# Mutating a minibinder against a LuxR family regulator

The target is a LuxR family transcriptional regulator from Luteimonas.

Target sequence: MQPRSTMMAAMVRRIDAAAPPTGDDTMGRLAIVLGVALCAWQAFVPAHAETGSRLVGTWAVDVAQLPMPPEARPARVTVDFAEPASGLWSVRVEIVPVAGESRISTATVAPDGSTVAIEGDTLEADAVALTRPTGDVLVMALAKNGGPASTRVYAVEPGGDRLVETATHYDRQGTPVIRTFHFDRVR

Starting binder sequence: MEEEEEELEDDPELKRRLMGVESFIKAARRLIRFARRARGDDEDYEEILEVYYRVLELYLERNKDDEEKREAIEEVMEELEEEIEELRRRRRR

A model of the two together, with the target as the first chain:
Amino acid sequence: MQPRSTMMAAMVRRIDAAAPPTGDDTMGRLAIVLGVALCAWQAFVPAHAETGSRLVGTWAVDVAQLPMPPEARPARVTVDFAEPASGLWSVRVEIVPVAGESRISTATVAPDGSTVAIEGDTLEADAVALTRPTGDVLVMALAKNGGPASTRVYAVEPGGDRLVETATHYDRQGTPVIRTFHFDRVR
Amino acid sequence: MEEEEEELEDDPELKRRLMGVESFIKAARRLIRFARRARGDDEDYEEILEVYYRVLELYLERNKDDEEKREAIEEVMEELEEEIEELRRRRRR
């Protein structure tokens, strides 16, 4: 495996020594976080993770680093993952704008690729499916009006206190737009 | 895939079938198609394809006893490796 620059690719341990001469101007976006996640994975697992996925909890995005003008940035964005029953996962996304009403989207579904309708805010997506390749990696597929809206990969860093989301959505021309979001654990 | 051809339209049942490792493979191939045509975005495509490769390796382990899924996953992983290497070559120039 040649890829090494993204967080997820680094988790594969494709670490071909220090010979990633890929222009090096670009490693800073994602690879640093994933590299850390891969190396110290188990050493920093908090006690709360011994019975379930380290994804479980509430995560707040670093809004100052969002790729948008400061005046368009929300005041807070959180993602909550929970396992309300064996074999069921729930996701709650809350976007709190600087002014105006919060937007809240929720869904509960088995993480086996089954699709469920999103409840609450459906501006960006109205259906979701989850799969878990491992206990600390979640793949979220989002759809809107019968078409794919976005694919998101969530990965927990080795210490269990940081989460990285790699999101792909499609613009009006159908071209992929790739975004990376970094979250800190709130609880 | 057979169901996608039979429906020929946007159907809620069809959308449900698009979720899972098979839909992730389709998403990966779509990204590969764009990466082959793109110019000037090579680093972004290299990074996302690497994420997809890593996720597929995790799926491969989870599907190691399902030969059909293993073969499908391995095939797209080879496609990803080829495209990632090509993107790296283009950036070295």

Every structure here, and every effect of a mutation on binding, is computed rather than measured.

## The binder's helices

The first mutant, Ile84Trp with Arg88Leu, is predicted to weaken binding greatly. Both sit in binder helix 5, where Ile84 has no lasting target contact and Arg88 only grazes target Arg4. The mutant cannot be placed reliably on the target, which such sparse contacts do not explain.

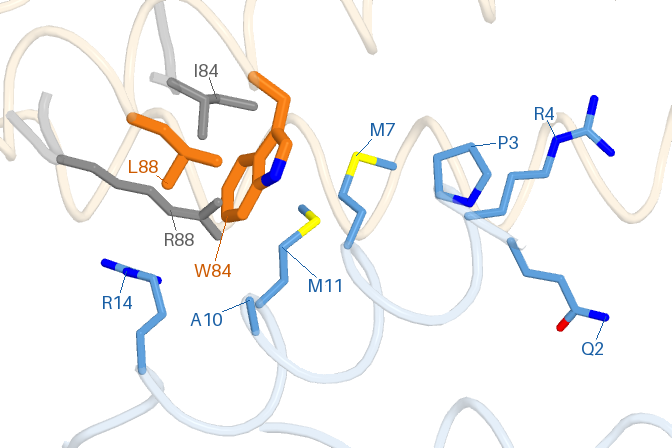
Ile84Trp and Arg88Leu near target Arg4, Met7 and Met11, with old side chains gray, new ones orange and target residues blue. In every panel, a dashed line is a polar contact in that particular model; the text goes by what most predictions agree on, which may be fewer bonds.

With Tyr45His and Glu50Ser in helix 4, predicted affinity decreases. Tyr45 brushes target Thr175 and Pro176, and Glu50 brushes target Arg4; neither replacement holds a contact. The binder shifts and its Arg30 loses a hydrogen bond to the backbone of target Gly174, so these light contacts may help set its orientation.

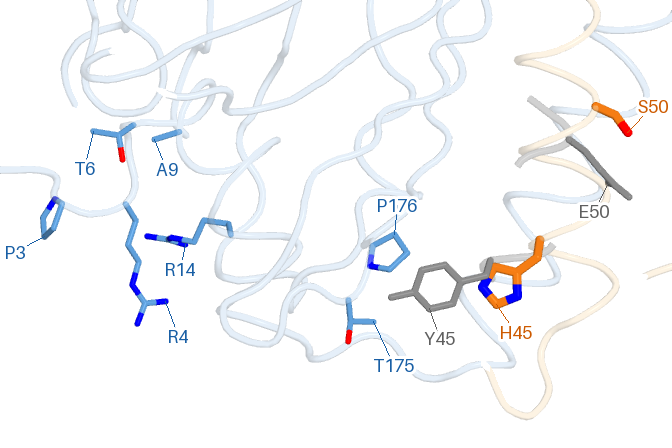
Glu50Ser and Tyr45His with target Arg4, Thr175 and Pro176.

Combining Arg30Ile, Val55Pro and Arg88Leu makes the modelled interaction much weaker, with no dependable pose. In the parent sequence, Arg30 lies against target Tyr170 while bonding to Gly174, and Val55 rests on target Val153. Isoleucine cannot make a side-chain hydrogen bond, and proline probably distorts helix 4; either could contribute.

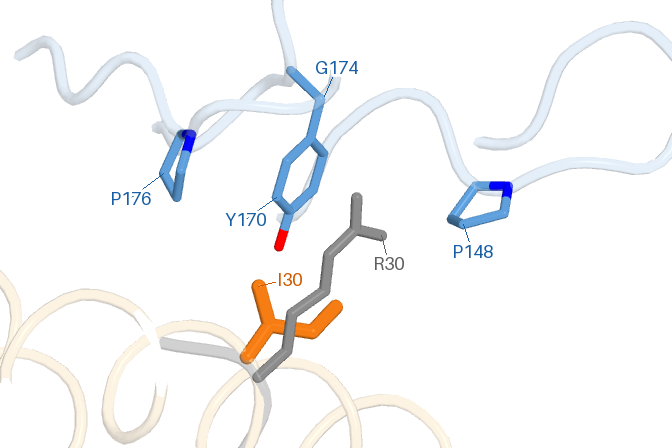
Arg30Ile laid onto the parent's pose, beside target Tyr170 and Gly174.

Tyr52Lys with Arg62Glu sharply lowers predicted affinity and leaves the placement uncertain. Tyr52 only skims target Thr151 and Thr168, but Arg62 leans on target Pro133 and hydrogen-bonds to the backbone of Arg132. Glutamate cannot donate to a backbone carbonyl, so helix 4 may lose an anchor.

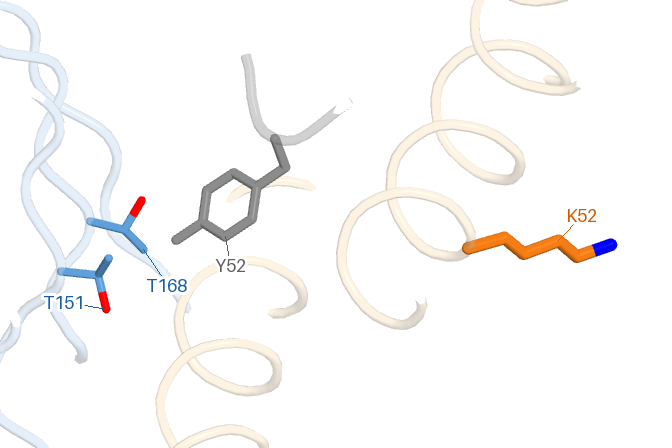
Tyr52Lys superimposed on the parent's pose, with target Thr151 and Thr168.

## The beginning of helix 4

Asp42Glu and Glu47Leu together are predicted to strengthen binding. Position 42 makes no steady contact before or after. At 47, an unengaged glutamate becomes a leucine that meets target Val33 and Leu34 in a shifted pose. This hydrophobic contact is a plausible cause, although neither mutation is tested alone. The mutant becomes the parent sequence.

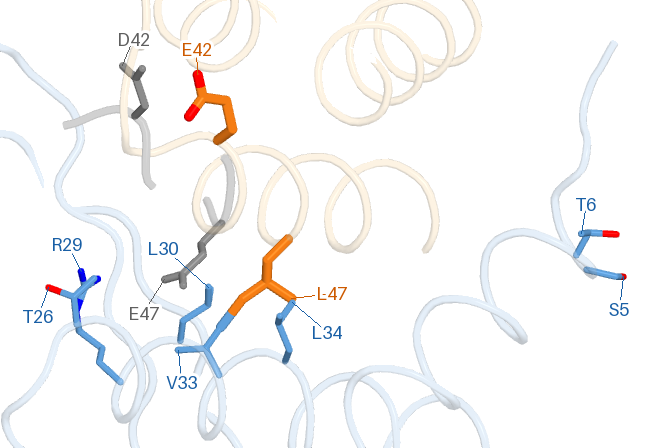
Glu47Leu and Asp42Glu with target Leu30, Val33 and Leu34.

Adding Glu5Asn and Glu43Trp makes the modelled interaction far weaker. Glu5, in helix 1, has no stable partner on the target, whereas Glu43 lies against target Leu30. Tryptophan might seem to suit a leucine neighbour, but no convincing pose emerges, perhaps because the ring is too bulky.

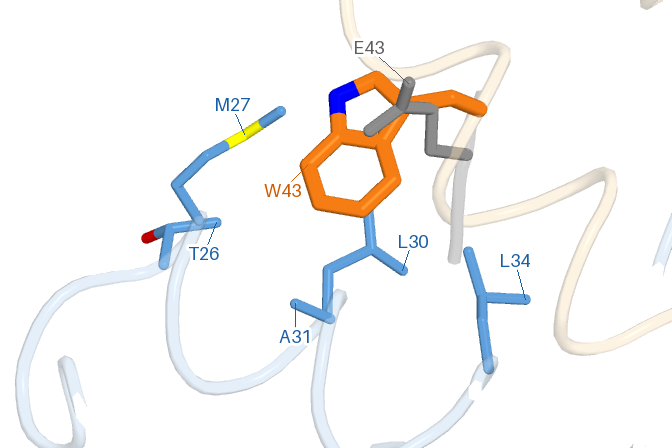
Glu43Trp laid onto the parent's pose, near target Met27, Leu30 and Leu34.

For Glu43Tyr with Tyr53Trp, predicted affinity falls steeply, and the binding mode is again unresolved. Tyr53 has no persistent target contact to lose. A second aromatic at 43 fits the idea of limited room beside target Leu30, though the accompanying mutations could be responsible both times.

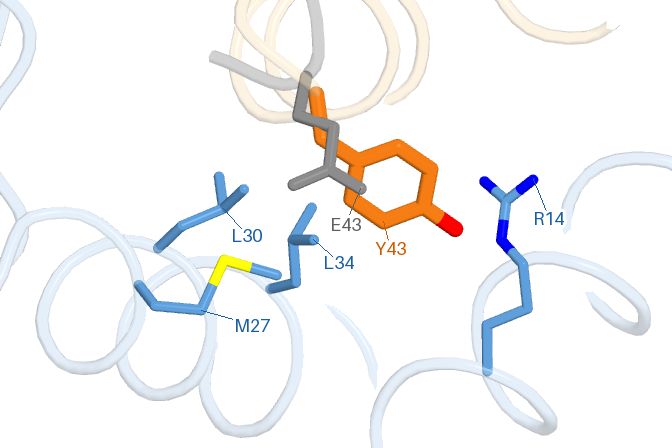
Glu43Tyr overlaid on the parent's pose, with target Met27, Leu30 and Leu34.

## Helix 3 and its neighbours

The mutant carrying Glu5Ala, Ala27Arg and Glu46Asp is predicted to bind much more weakly and has no reliable pose. Of the original residues, only Ala27 in helix 3 reaches the target, lightly touching Thr151. A long, charged arginine may be hard to accommodate against that strand.

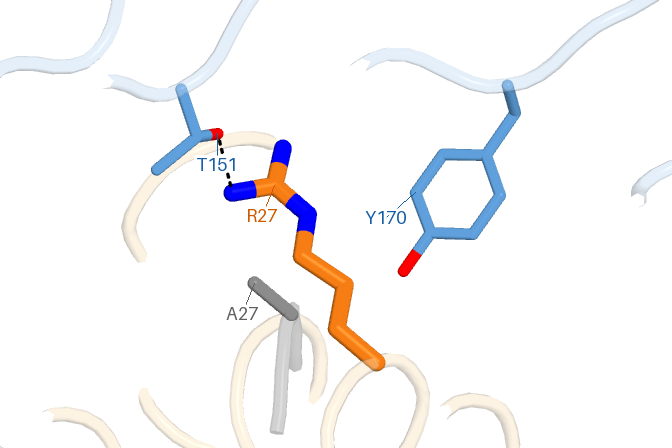
Ala27Arg with target Thr151 and Tyr170.

Pairing Ala27Tyr with Arg54Ile greatly weakens the modelled interaction. Tyr27 reaches target Tyr170, and position 54 exchanges target Trp41 for Leu30. As the binder moves, its Lys15 and Met19 settle against target Gly113, but Val55 leaves target Trp41 and Val153, and Leu58 leaves target Thr134. The new contacts apparently cannot make up for unseating helix 4.

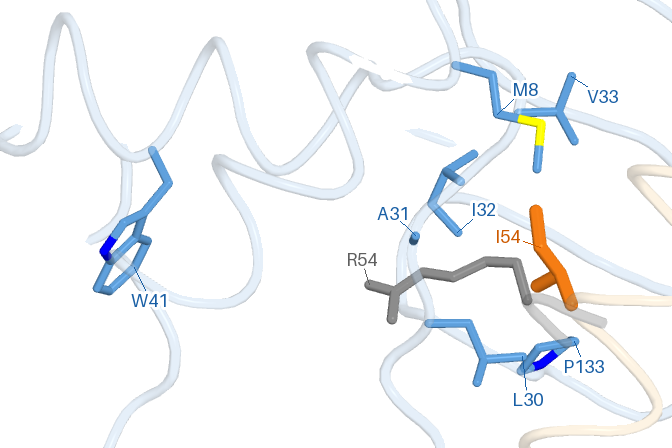
Arg54Ile with target Leu30, Val33 and Trp41.

Arg30Tyr, Tyr53Ile and Arg54Tyr bring a large decrease in predicted affinity. In the parent sequence, Arg54 rests on target Trp41 and Arg30 engages target Tyr170 and Gly174; the mutant has no trustworthy placement. Tyrosine may be unable to reproduce Arg30's combination of flexible stem and hydrogen-bonding tip.

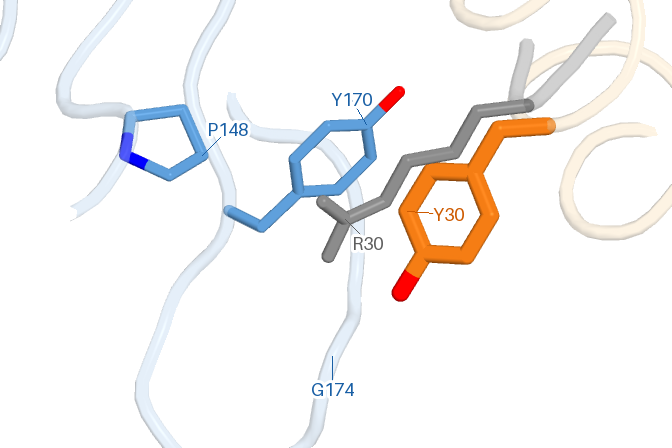
Arg30Tyr with target Pro148, Tyr170 and Gly174.

## The loop before helix 3, and helix 4

With Met19Gly, Ala27Thr and Leu47Glu, the modelled interaction gets much stronger. Met19 only grazes target Gly113, whereas Gly19 forms a backbone-to-backbone hydrogen bond with it. In the shifted pose, binder Arg17 bonds to the backbone of target Asp112, while binder Leu18 bonds through its backbone to target Thr115 and nestles against Leu142. Thr27 lightly touches target Thr151 and Tyr170.

Restoring Glu47 gives up the contact with target Val33 and Leu34, and binder Val55 leaves target Trp41, so neither contact appears essential. Glycine's flexibility probably lets the loop fit more closely, but the three mutations cannot be separated. This becomes the parent sequence, with Glu42 retained.

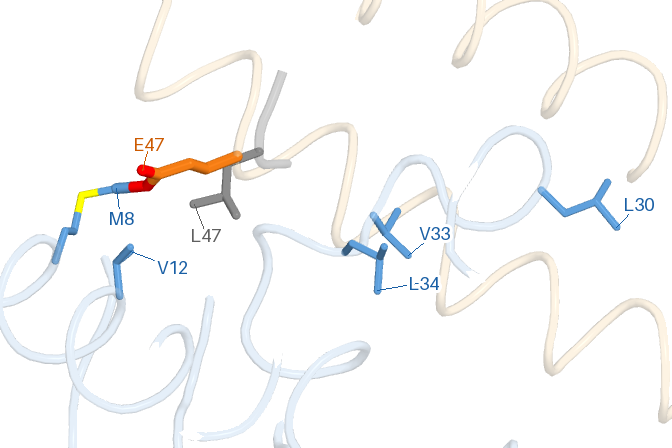
Leu47Glu with target Leu30, Val33 and Leu34.

Arg16Leu with Val51Pro is predicted to weaken binding severely. Position 16, in helix 2, loses its backbone hydrogen bonds to target Thr115. Val51 sits against target Val153 and Thr166, while proline just brushes Thr166. Helix 3 gains contacts as the binder moves, but Gly19, Tyr45 and Ile48 lose their hold on target Gly113, Ile178 and Thr166, respectively. Proline within helix 4 is a likely culprit, though Leu16 may contribute.

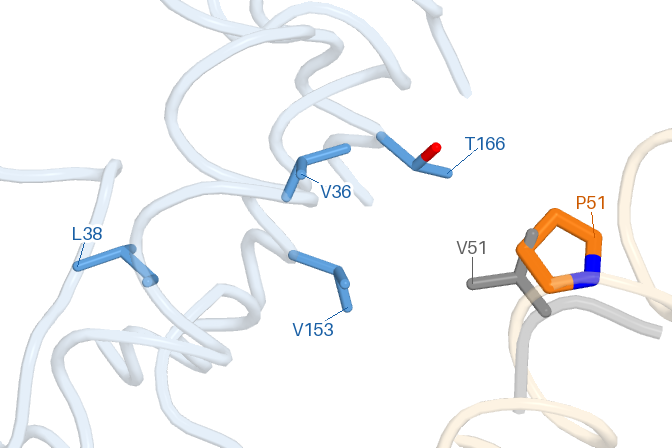
Val51Pro with target Val153 and Thr166.

Predicted affinity decreases with Leu8Phe, Arg17Ala and Gly19Arg. Phe8 lacks leucine's contact with target Pro148, Ala17 cannot bond to target Asp112 as arginine does, and Arg19 merely skims target Gly113 and Ser114. The pose shifts, and binder Leu18 loses its bond to target Thr115 and its packing against Val128 and Ala129. The loop seems to loosen, outweighing a new hydrogen bond from binder Thr27 to target Thr151.

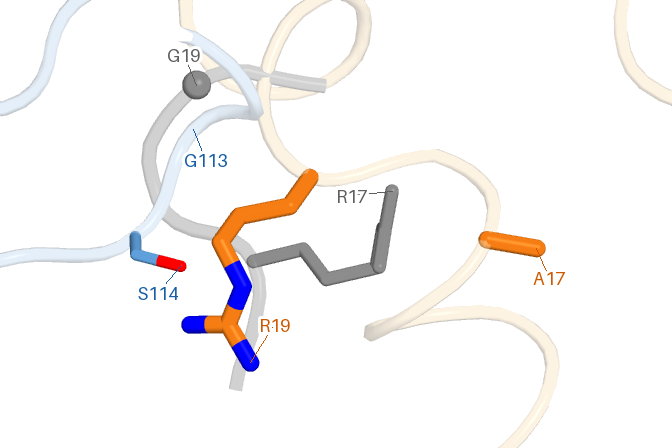
Arg17Ala and Gly19Arg near target Gly113 and Ser114, with the old binder laid onto the new pose.

Val51Leu and Arg54Val leave the modelled interaction far weaker. Leu51 keeps valine's partners, target Val153 and Thr166, while position 54 trades a glancing contact with target Leu38 for packing against Met7. However, binder Ile48 and Val55 come away from target Thr166 and Val153, and Arg17 loses its bond to target Asp112. The larger leucine may prop the helix away from the strands.

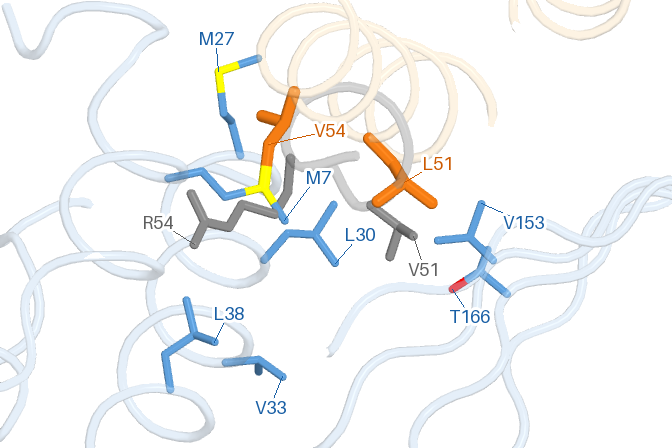
Val51Leu and Arg54Val with target Met7, Leu38, Val153 and Thr166.

Arg16Lys with Asp44Glu leaves predicted affinity essentially unchanged. Lys16 preserves the bonds to target Thr115, as one might expect for contacts made by the binder's backbone. With a shift in pose, Glu44 meets target Ile178 more fully than aspartate does, and binder Tyr59 reaches target Val139. These additions bring no clear benefit, and the mutations are not carried forward.

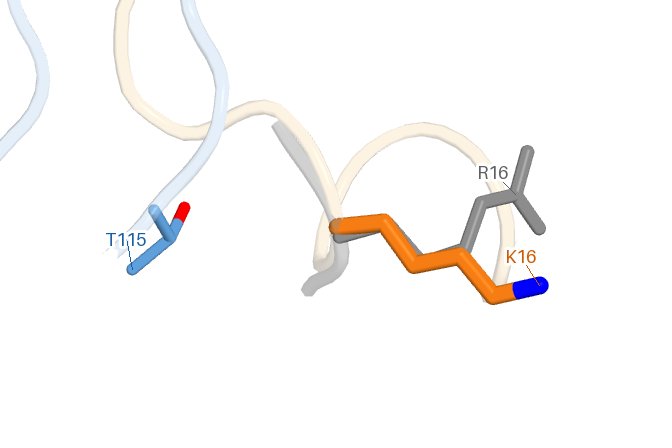
Arg16Lys beside target Thr115.

Phe34Gly, Arg54Val and Tyr59Phe are predicted to weaken binding drastically, leaving no well-defined pose. Glycine removes the ring that covers target Thr175 and Pro176 and may destabilize helix 3. Phenylalanine lacks the hydroxyl with which Tyr59 can bond to target Thr131. Arg54 only grazes target Leu38, yet every mutant replacing it fares badly, so it may matter too.

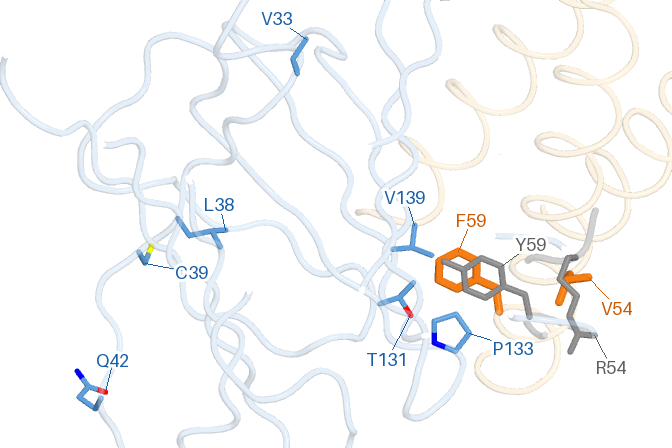
Tyr59Phe and Arg54Val with target Leu38, Thr131 and Pro133.

## The whole interface

The best design carries Met19Gly, Ala27Thr and Asp42Glu, and its predicted binding is much stronger than that of the starting binder.

Final binder sequence: MEEEEEELEDDPELKRRLGGVESFIKTARRLIRFARRARGDEEDYEEILEVYYRVLELYLERNKDDEEKREAIEEVMEELEEEIEELRRRRRR

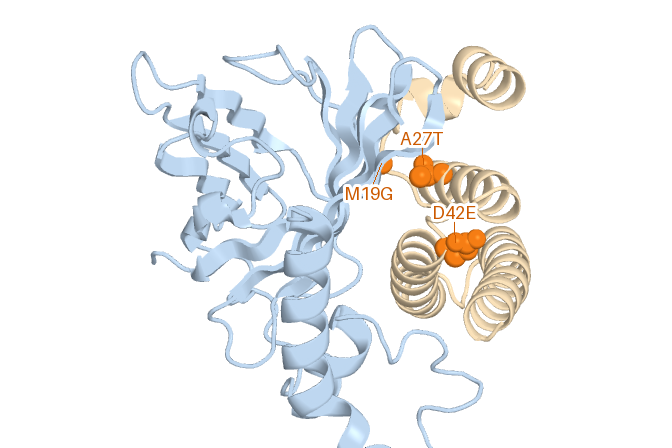
The final complex, with the target pale blue, the binder pale orange and the side chains that differ from the start as orange spheres.

Because mutations always come in groups, preferences at single positions are inferences. The predictions favor a binder loop that hydrogen-bonds along target Asp112 to Thr115: arginine or lysine at 16, arginine at 17 and glycine at 19, with hydrophobic Leu18 tucked against target Val128, Ala129 and Ala141 to Ala143.

In helix 3, they favor aromatic Phe24 against target Val139 and Thr151, a small residue at 27, Arg30 reaching target Tyr170 and Gly174, and nonpolar Leu31 and Phe34 over target Pro176. In helix 4, Tyr45 and the compact, branched Ile48, Val51 and Val55 cover target Val153, Thr166 and Ile178. Leu58 packs around target Pro133, where Tyr59 and Arg62 add hydrogen bonds to target Thr131 and Arg132.

The predictions argue against proline in helix 4, bulky residues at binder positions 27 and 43, enlarging Val51, replacing Phe34 or Arg54, and removing the hydrogen-bonding groups at 17, 30, 59 and 62.